Side-chain swaps in a nanobody designed against dephospho-CoA kinase

Target, dephospho-CoA kinase from Pseudomonadota: MLRIGLTGGIGSGKSLVCDLFAAHGVPVIDSDAIAREIVAPGSELAEAVIREFGESFRDVTTGGLDRKGLRRLVFANSQARHRLEAMLHPKIVHELSRRQTGVGAPYCILSIPLLVESGLQDQVDRILVIDCPEASQVERVMHRDGVSRQETQAILASQASRDERLAHADDVIDNSGPPGDLDDQVAELHRKYLELAADGKR

Starting nanobody (VHH): QVQLQESGGGLVQAGGSLRLSCKASGIEDPFPKFTWYRQAPGKERELVALIFLNGFIYTVDSVKGRFTISRDNVQNTVYLEMNNLKPEDTAVYYCNARHDTRGKDYWGQGTQVTVSS

The site centred on a target segment running from a helix (Arg162 to His168) through a loop (Ala169, Asp170) into a strand (Asp171 to Asp174). It offered hydrophobic side chains, notably Leu166 and Val172, amid many aspartates. All structures and binding outcomes here are predictions, with no measurements behind them. Numbering is sequential along each chain and follows no antibody scheme. Each round was compared with the template, the best design up to that point.

Round 1 made the swap Arg98Tyr in CDR3, where the arginine formed a salt bridge with target Asp170 and a hydrogen bond to the His168 backbone. Predicted affinity was far lower, and the template was kept. The variant could not be placed reliably, possibly because a bulky neutral ring was a poor substitute for a flexible cation beside a carboxylate.

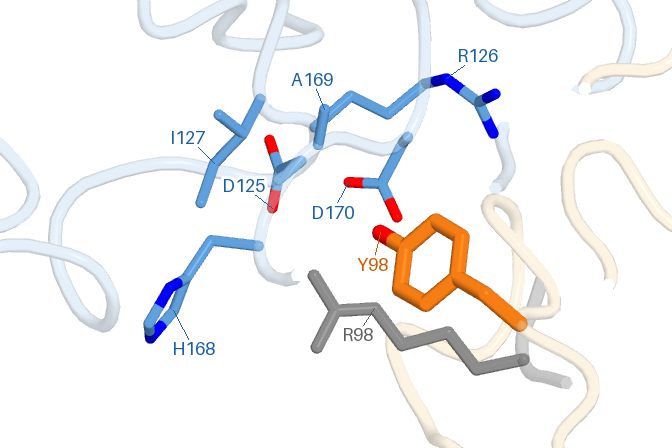
Arg98Tyr laid onto the template's pose near target His168 and Asp170, with the old side chain gray, the new one orange and target residues blue. These views use one predicted model apiece and draw its polar contacts as dashes; the text goes by what most predictions agree on, which may be fewer bonds.

Round 2 tested Leu50Val in CDR2, at a leucine resting against target Leu166. The variant scored far below the template and was dropped. No dependable pose emerged; valine, shorter and branched closer to the backbone, may have failed to reach Leu166.

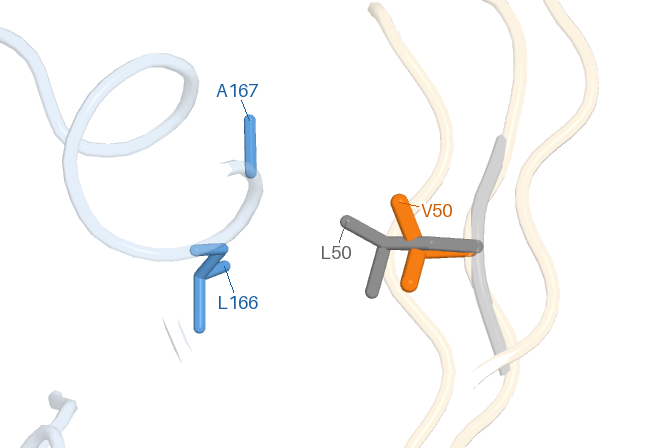
Leu50Val overlaid on the template's pose, beside target Leu166 and Ala167.

In round 3, Tyr58Asp replaced a CDR2 ring that lay against target Arg162, Asp163 and Leu166 and hydrogen-bonded to Asp163. Predicted binding was sharply reduced, so tyrosine stayed. The complex was uncertain, but aspartate would plausibly both forfeit the ring's packing and repel Asp163.

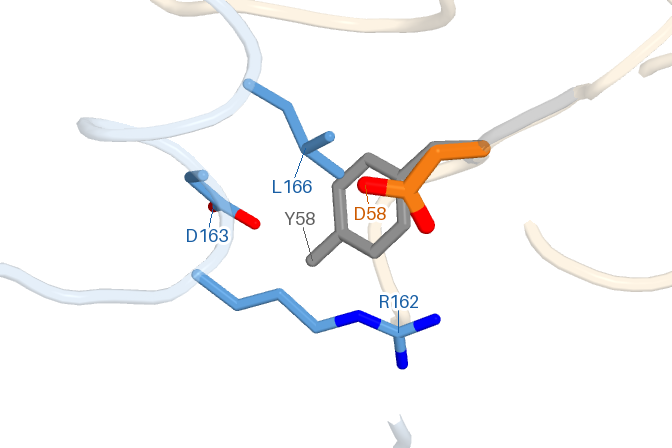
Tyr58Asp overlaid on the template's pose, with target Arg162, Asp163 and Leu166.

Round 4 introduced Pro32Tyr in CDR1, where proline only grazed target Arg126, Asp170 and Lys192. The swap was expected to reduce affinity greatly and was discarded. It yielded no trustworthy pose. The ring may have been too large for the available space.

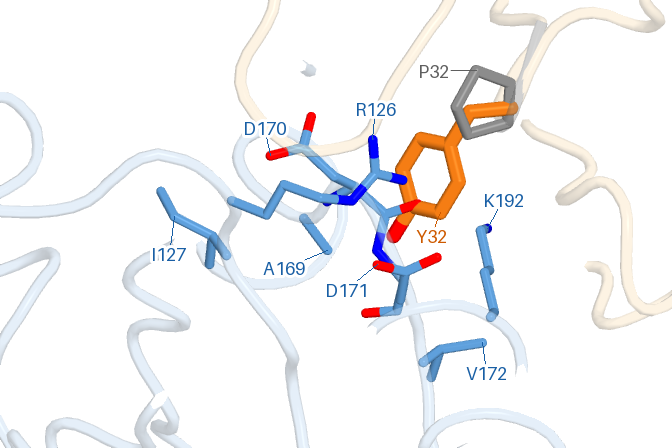
Pro32Tyr overlaid on the template's pose, near target Arg126, Asp170 and Lys192.

Round 5 tried Tyr58His, again changing the ring that met target Arg162, Asp163 and Leu166. Predicted affinity was higher, and this variant became the template. Histidine kept the hydrogen bond to Asp163 and the packing against Arg162 and Leu166, while the binder's framework Leu47 shifted from target Ala167 to Asp163. The smaller ring may have fitted the helix more comfortably, although the contacts did not clearly explain the gain.

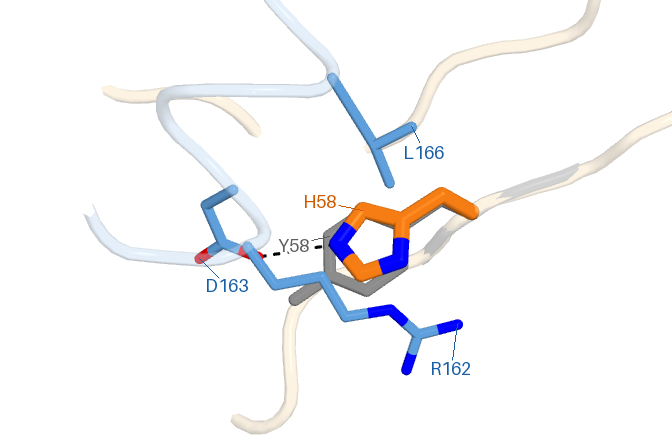
Tyr58His with target Arg162, Asp163 and Leu166.

Round 6 applied Phe56Ile to a CDR2 ring spanning target Asp131, Leu166, Val172 and Asp174. The variant scored below the template and was set aside. Isoleucine reached only Val172, suggesting that hydrophobic character alone could not replace the breadth of the ring.

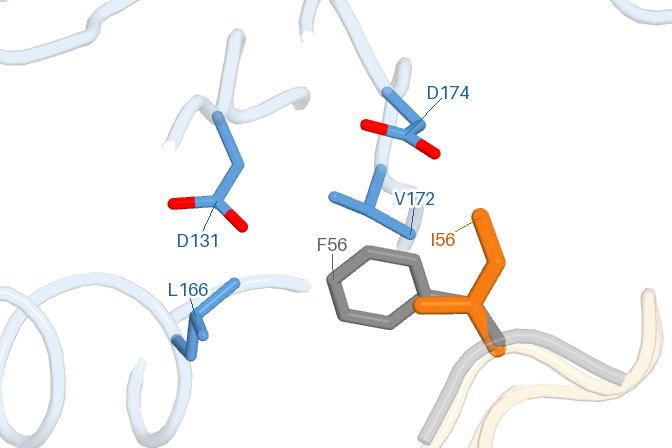
Phe56Ile with target Asp131, Leu166, Val172 and Asp174.

Round 7 combined Phe56Asn/Arg102Phe. Binder Phe56 covered the patch just described, while Arg102 in CDR3 lay against target Asp125 and formed a salt bridge with it, close to the like-charged target Arg3. The pair was predicted to diminish binding severely and was not retained. No convincing complex formed. Both ring packing and a charge pair were presumably lost, but this round could not separate their effects.

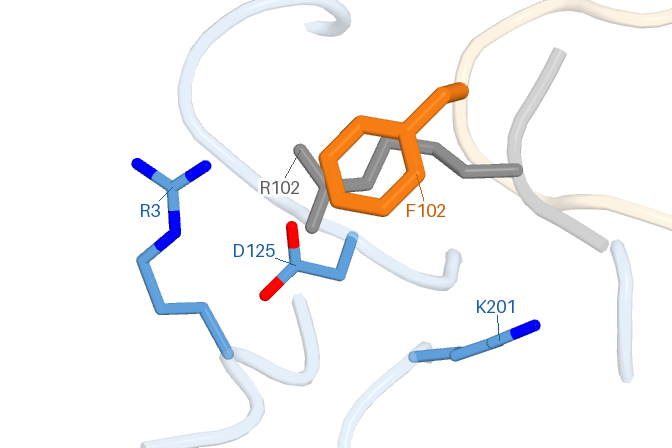
The Arg102Phe swap with target Arg3, Asp125 and Lys201.

Round 8 made Phe56Asn alone, replacing the ring over target Leu166 and Val172. Predicted affinity was far lower, leaving the template in place. The pose was again undefined, so this swap sufficed for a large loss, probably because a small polar amide could not cover the hydrophobic patch.

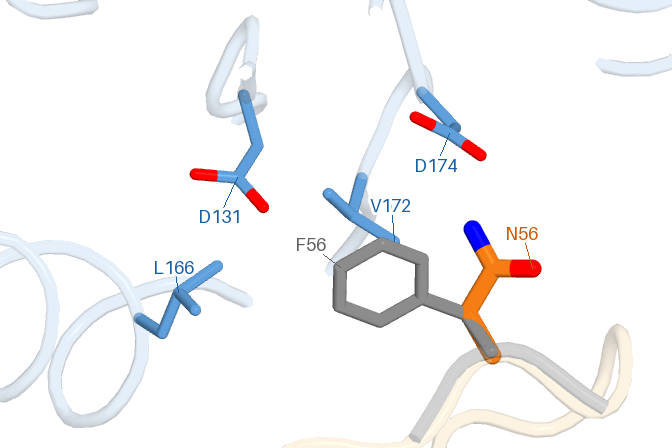
Phe56Asn with target Asp131, Leu166, Val172 and Asp174.

Round 9 brought Thr101Arg to CDR3. The threonine had touched target Ile127 and Asp170 in the starting design but had no consistent partner in the current template. Predicted binding was improved, and the swap was carried forward. Arginine lay against target Lys201, a like-charge pairing that did not explain the result. Extra positive charge may have suited the generally acidic site.

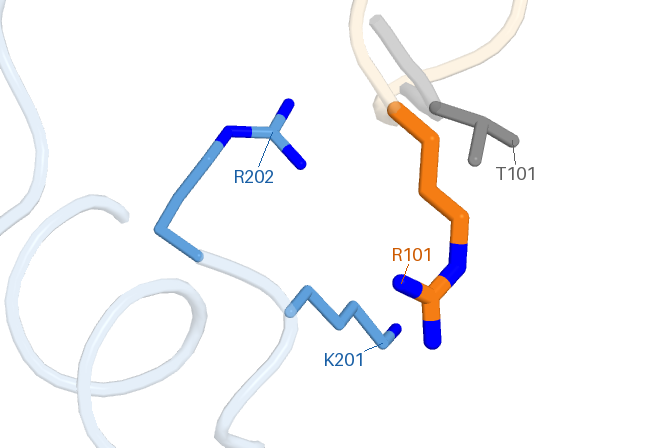
Thr101Arg with target Lys201 and Arg202.

In round 10, Arg102Ser changed the residue paired with target Asp125. The variant scored below the template, which stood. Serine made no lasting contact, and although binder Arg101 now touched target Leu196, this apparently did not offset the missing salt bridge.

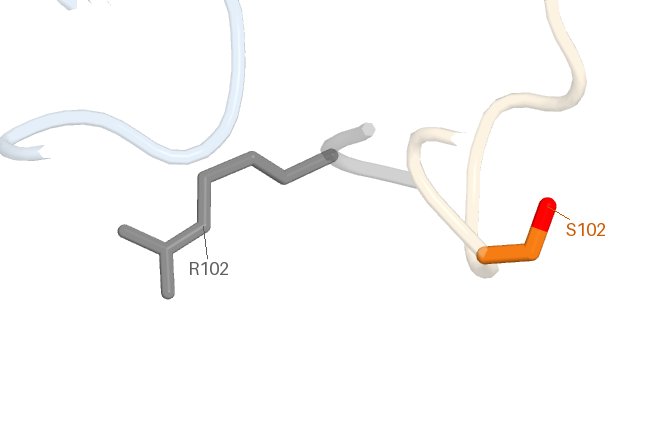
Arg102Ser, with the template laid onto the new pose and no target residue near enough to draw.

Round 11 placed a hydrophobic residue at the same Asp125-facing position through Arg102Ile. This was expected to reduce affinity, and arginine was retained. Isoleucine found no regular partner on the target, suggesting that nonpolar bulk did not replace the charge pair.

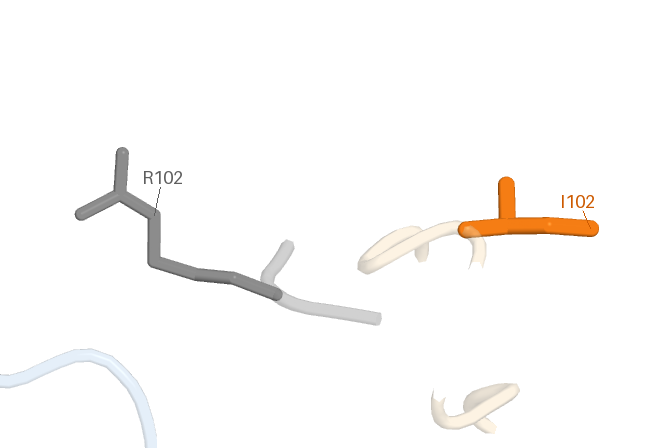
Arg102Ile, with the template laid onto the new pose and no target residue within drawing range.

Round 12 examined Arg98Lys. In the template, this arginine formed a salt bridge with target Asp170 and hydrogen bonds to the Ala167 and His168 backbone. Predicted binding was essentially unchanged, and the swap was not adopted. Lysine only brushed Asp170, and binder Arg102 lost its packing against target Asp125. Set beside the tyrosine result, this suggested that a flexible positive side chain mattered more than arginine's particular hydrogen bonds.

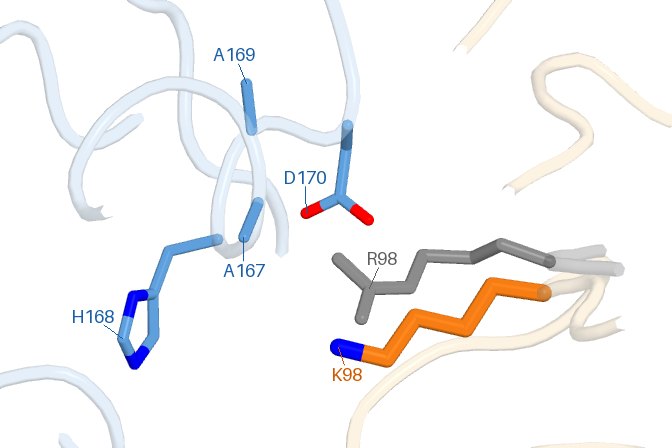
Arg98Lys with target Ala167, His168, Ala169 and Asp170.

Round 13 used Arg102Thr to exchange the partner of target Asp125 for a small, branched polar residue. Predicted affinity was lower, and the template remained. Like serine and isoleucine, threonine did not engage the target, again pointing to the lost salt bridge.

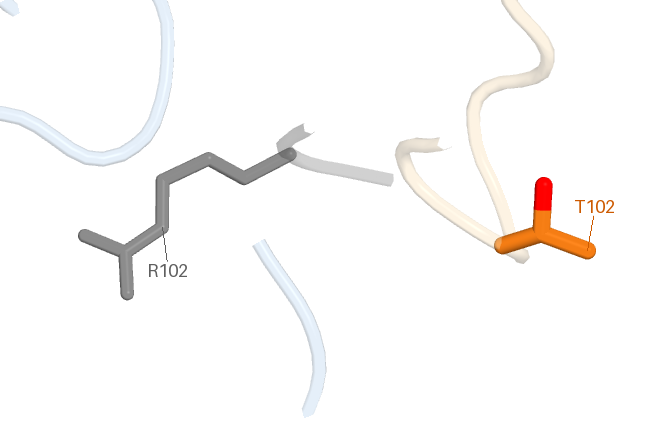
Arg102Thr, with the template laid onto the new pose and no target residue close enough to show.

Round 14 paired Pro32Ala/Gly103Arg. The proline lightly touched target Lys192, and the CDR3 glycine had no persistent contact. Together the swaps were predicted to boost binding, and both entered the template. Arg103 formed a salt bridge with target Asp170, lay against Ile127 and Asp170, and hydrogen-bonded to the backbone of Gln121 and Val124, whereas Ala32 merely skimmed target Arg126 and Asp170. Elsewhere, binder Phe52 reached target Leu166 and binder Arg101 paired with target Asp199. Binder Arg102 left target Asp125 and Arg3, and binder Asp100 approached the like-charged target Asp171. The Arg103 contacts offered a plausible reason for the gain, but neither swap was tested alone.

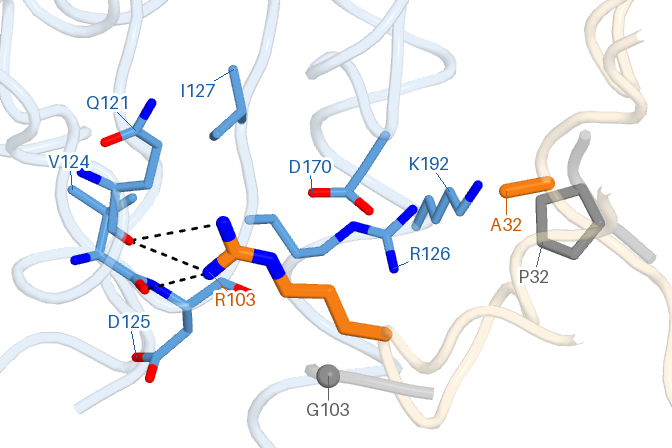
Pro32Ala/Gly103Arg with target Gln121, Val124, Arg126, Ile127, Asp170 and Lys192.

Round 15 made His58Tyr, at a histidine that hydrogen-bonded to target Asp163 and rested on Leu166. The variant scored below the template, so histidine stayed. Tyrosine kept those contacts and added packing against Arg162 and Asp163, but binder Leu47 lost its contact with Asp163. This mirrored round 5 and hinted that the larger ring kept Leu47 from settling there.

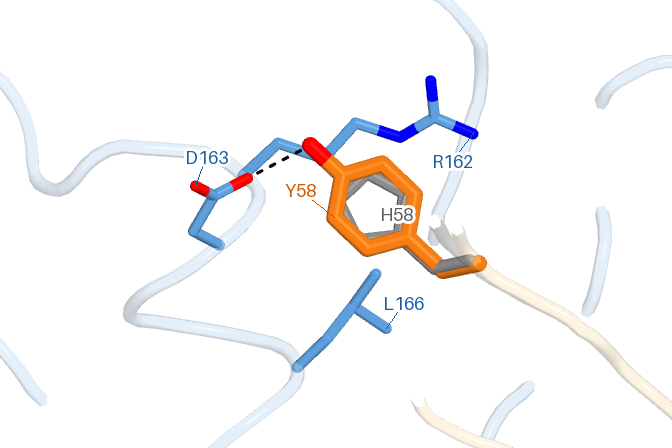
His58Tyr with target Arg162, Asp163 and Leu166.

Round 16 tested Lys33Ser/Phe56Tyr. The CDR1 lysine hydrogen-bonded to the backbone of target Leu166, Ala167 and Ala169, and the phenylalanine covered Asp131, Leu166, Val172 and Asp174. Predicted binding was greatly reduced, and neither swap was kept. The variant had no well-defined pose. Serine may have been too short to reach the carbonyls at the helix end, or the tyrosine hydroxyl may have fitted poorly; the two effects were not separated.

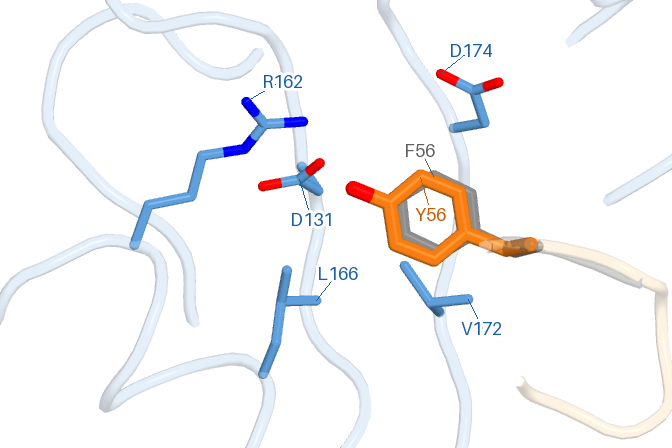
The Phe56Tyr swap overlaid on the template's pose, with target Asp131, Leu166, Val172 and Asp174.

The best design came from round 14, carried Pro32Ala/Tyr58His/Thr101Arg/Gly103Arg, and scored far above the start, with a confidently predicted interface. Its sequence was: QVQLQESGGGLVQAGGSLRLSCKASGIEDPFAKFTWYRQAPGKERELVALIFLNGFIHTVDSVKGRFTISRDNVQNTVYLEMNNLKPEDTAVYYCNARHDRRRKDYWGQGTQVTVSS

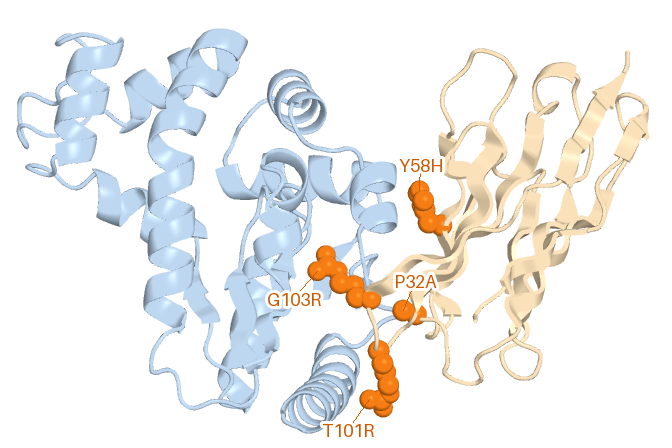
The final complex, with the target pale blue, the binder pale orange and side chains that differ from the start as orange spheres.

Overall, the predictions favored a hydrophobic CDR2 core of Leu50, Phe52 and Phe56 over target Leu166 and Val172, with histidine preferred to tyrosine at binder position 58 beside target Asp163. Binder Lys33 held the target backbone at the helix end, although it was never changed alone, and Phe52 was never varied.

Around that core, they favored long, positive CDR3 side chains: arginine or lysine at 98 near target Asp170, and arginine at 101, which in the final model paired with target Glu195 and Asp199. Arginine at 103, introduced with alanine at 32, also engaged Asp170, while binder Asp100 paired with target Arg126 and Lys192. Arginine was preferred at 102 while it bridged to target Asp125, and was not retested after that contact disappeared. The changes to avoid, by these predictions, were shortening Leu50, removing the ring at 56, placing an acid at 58, putting a bulky ring at 32, and exchanging the positive charge at 98 or 102 for a neutral side chain.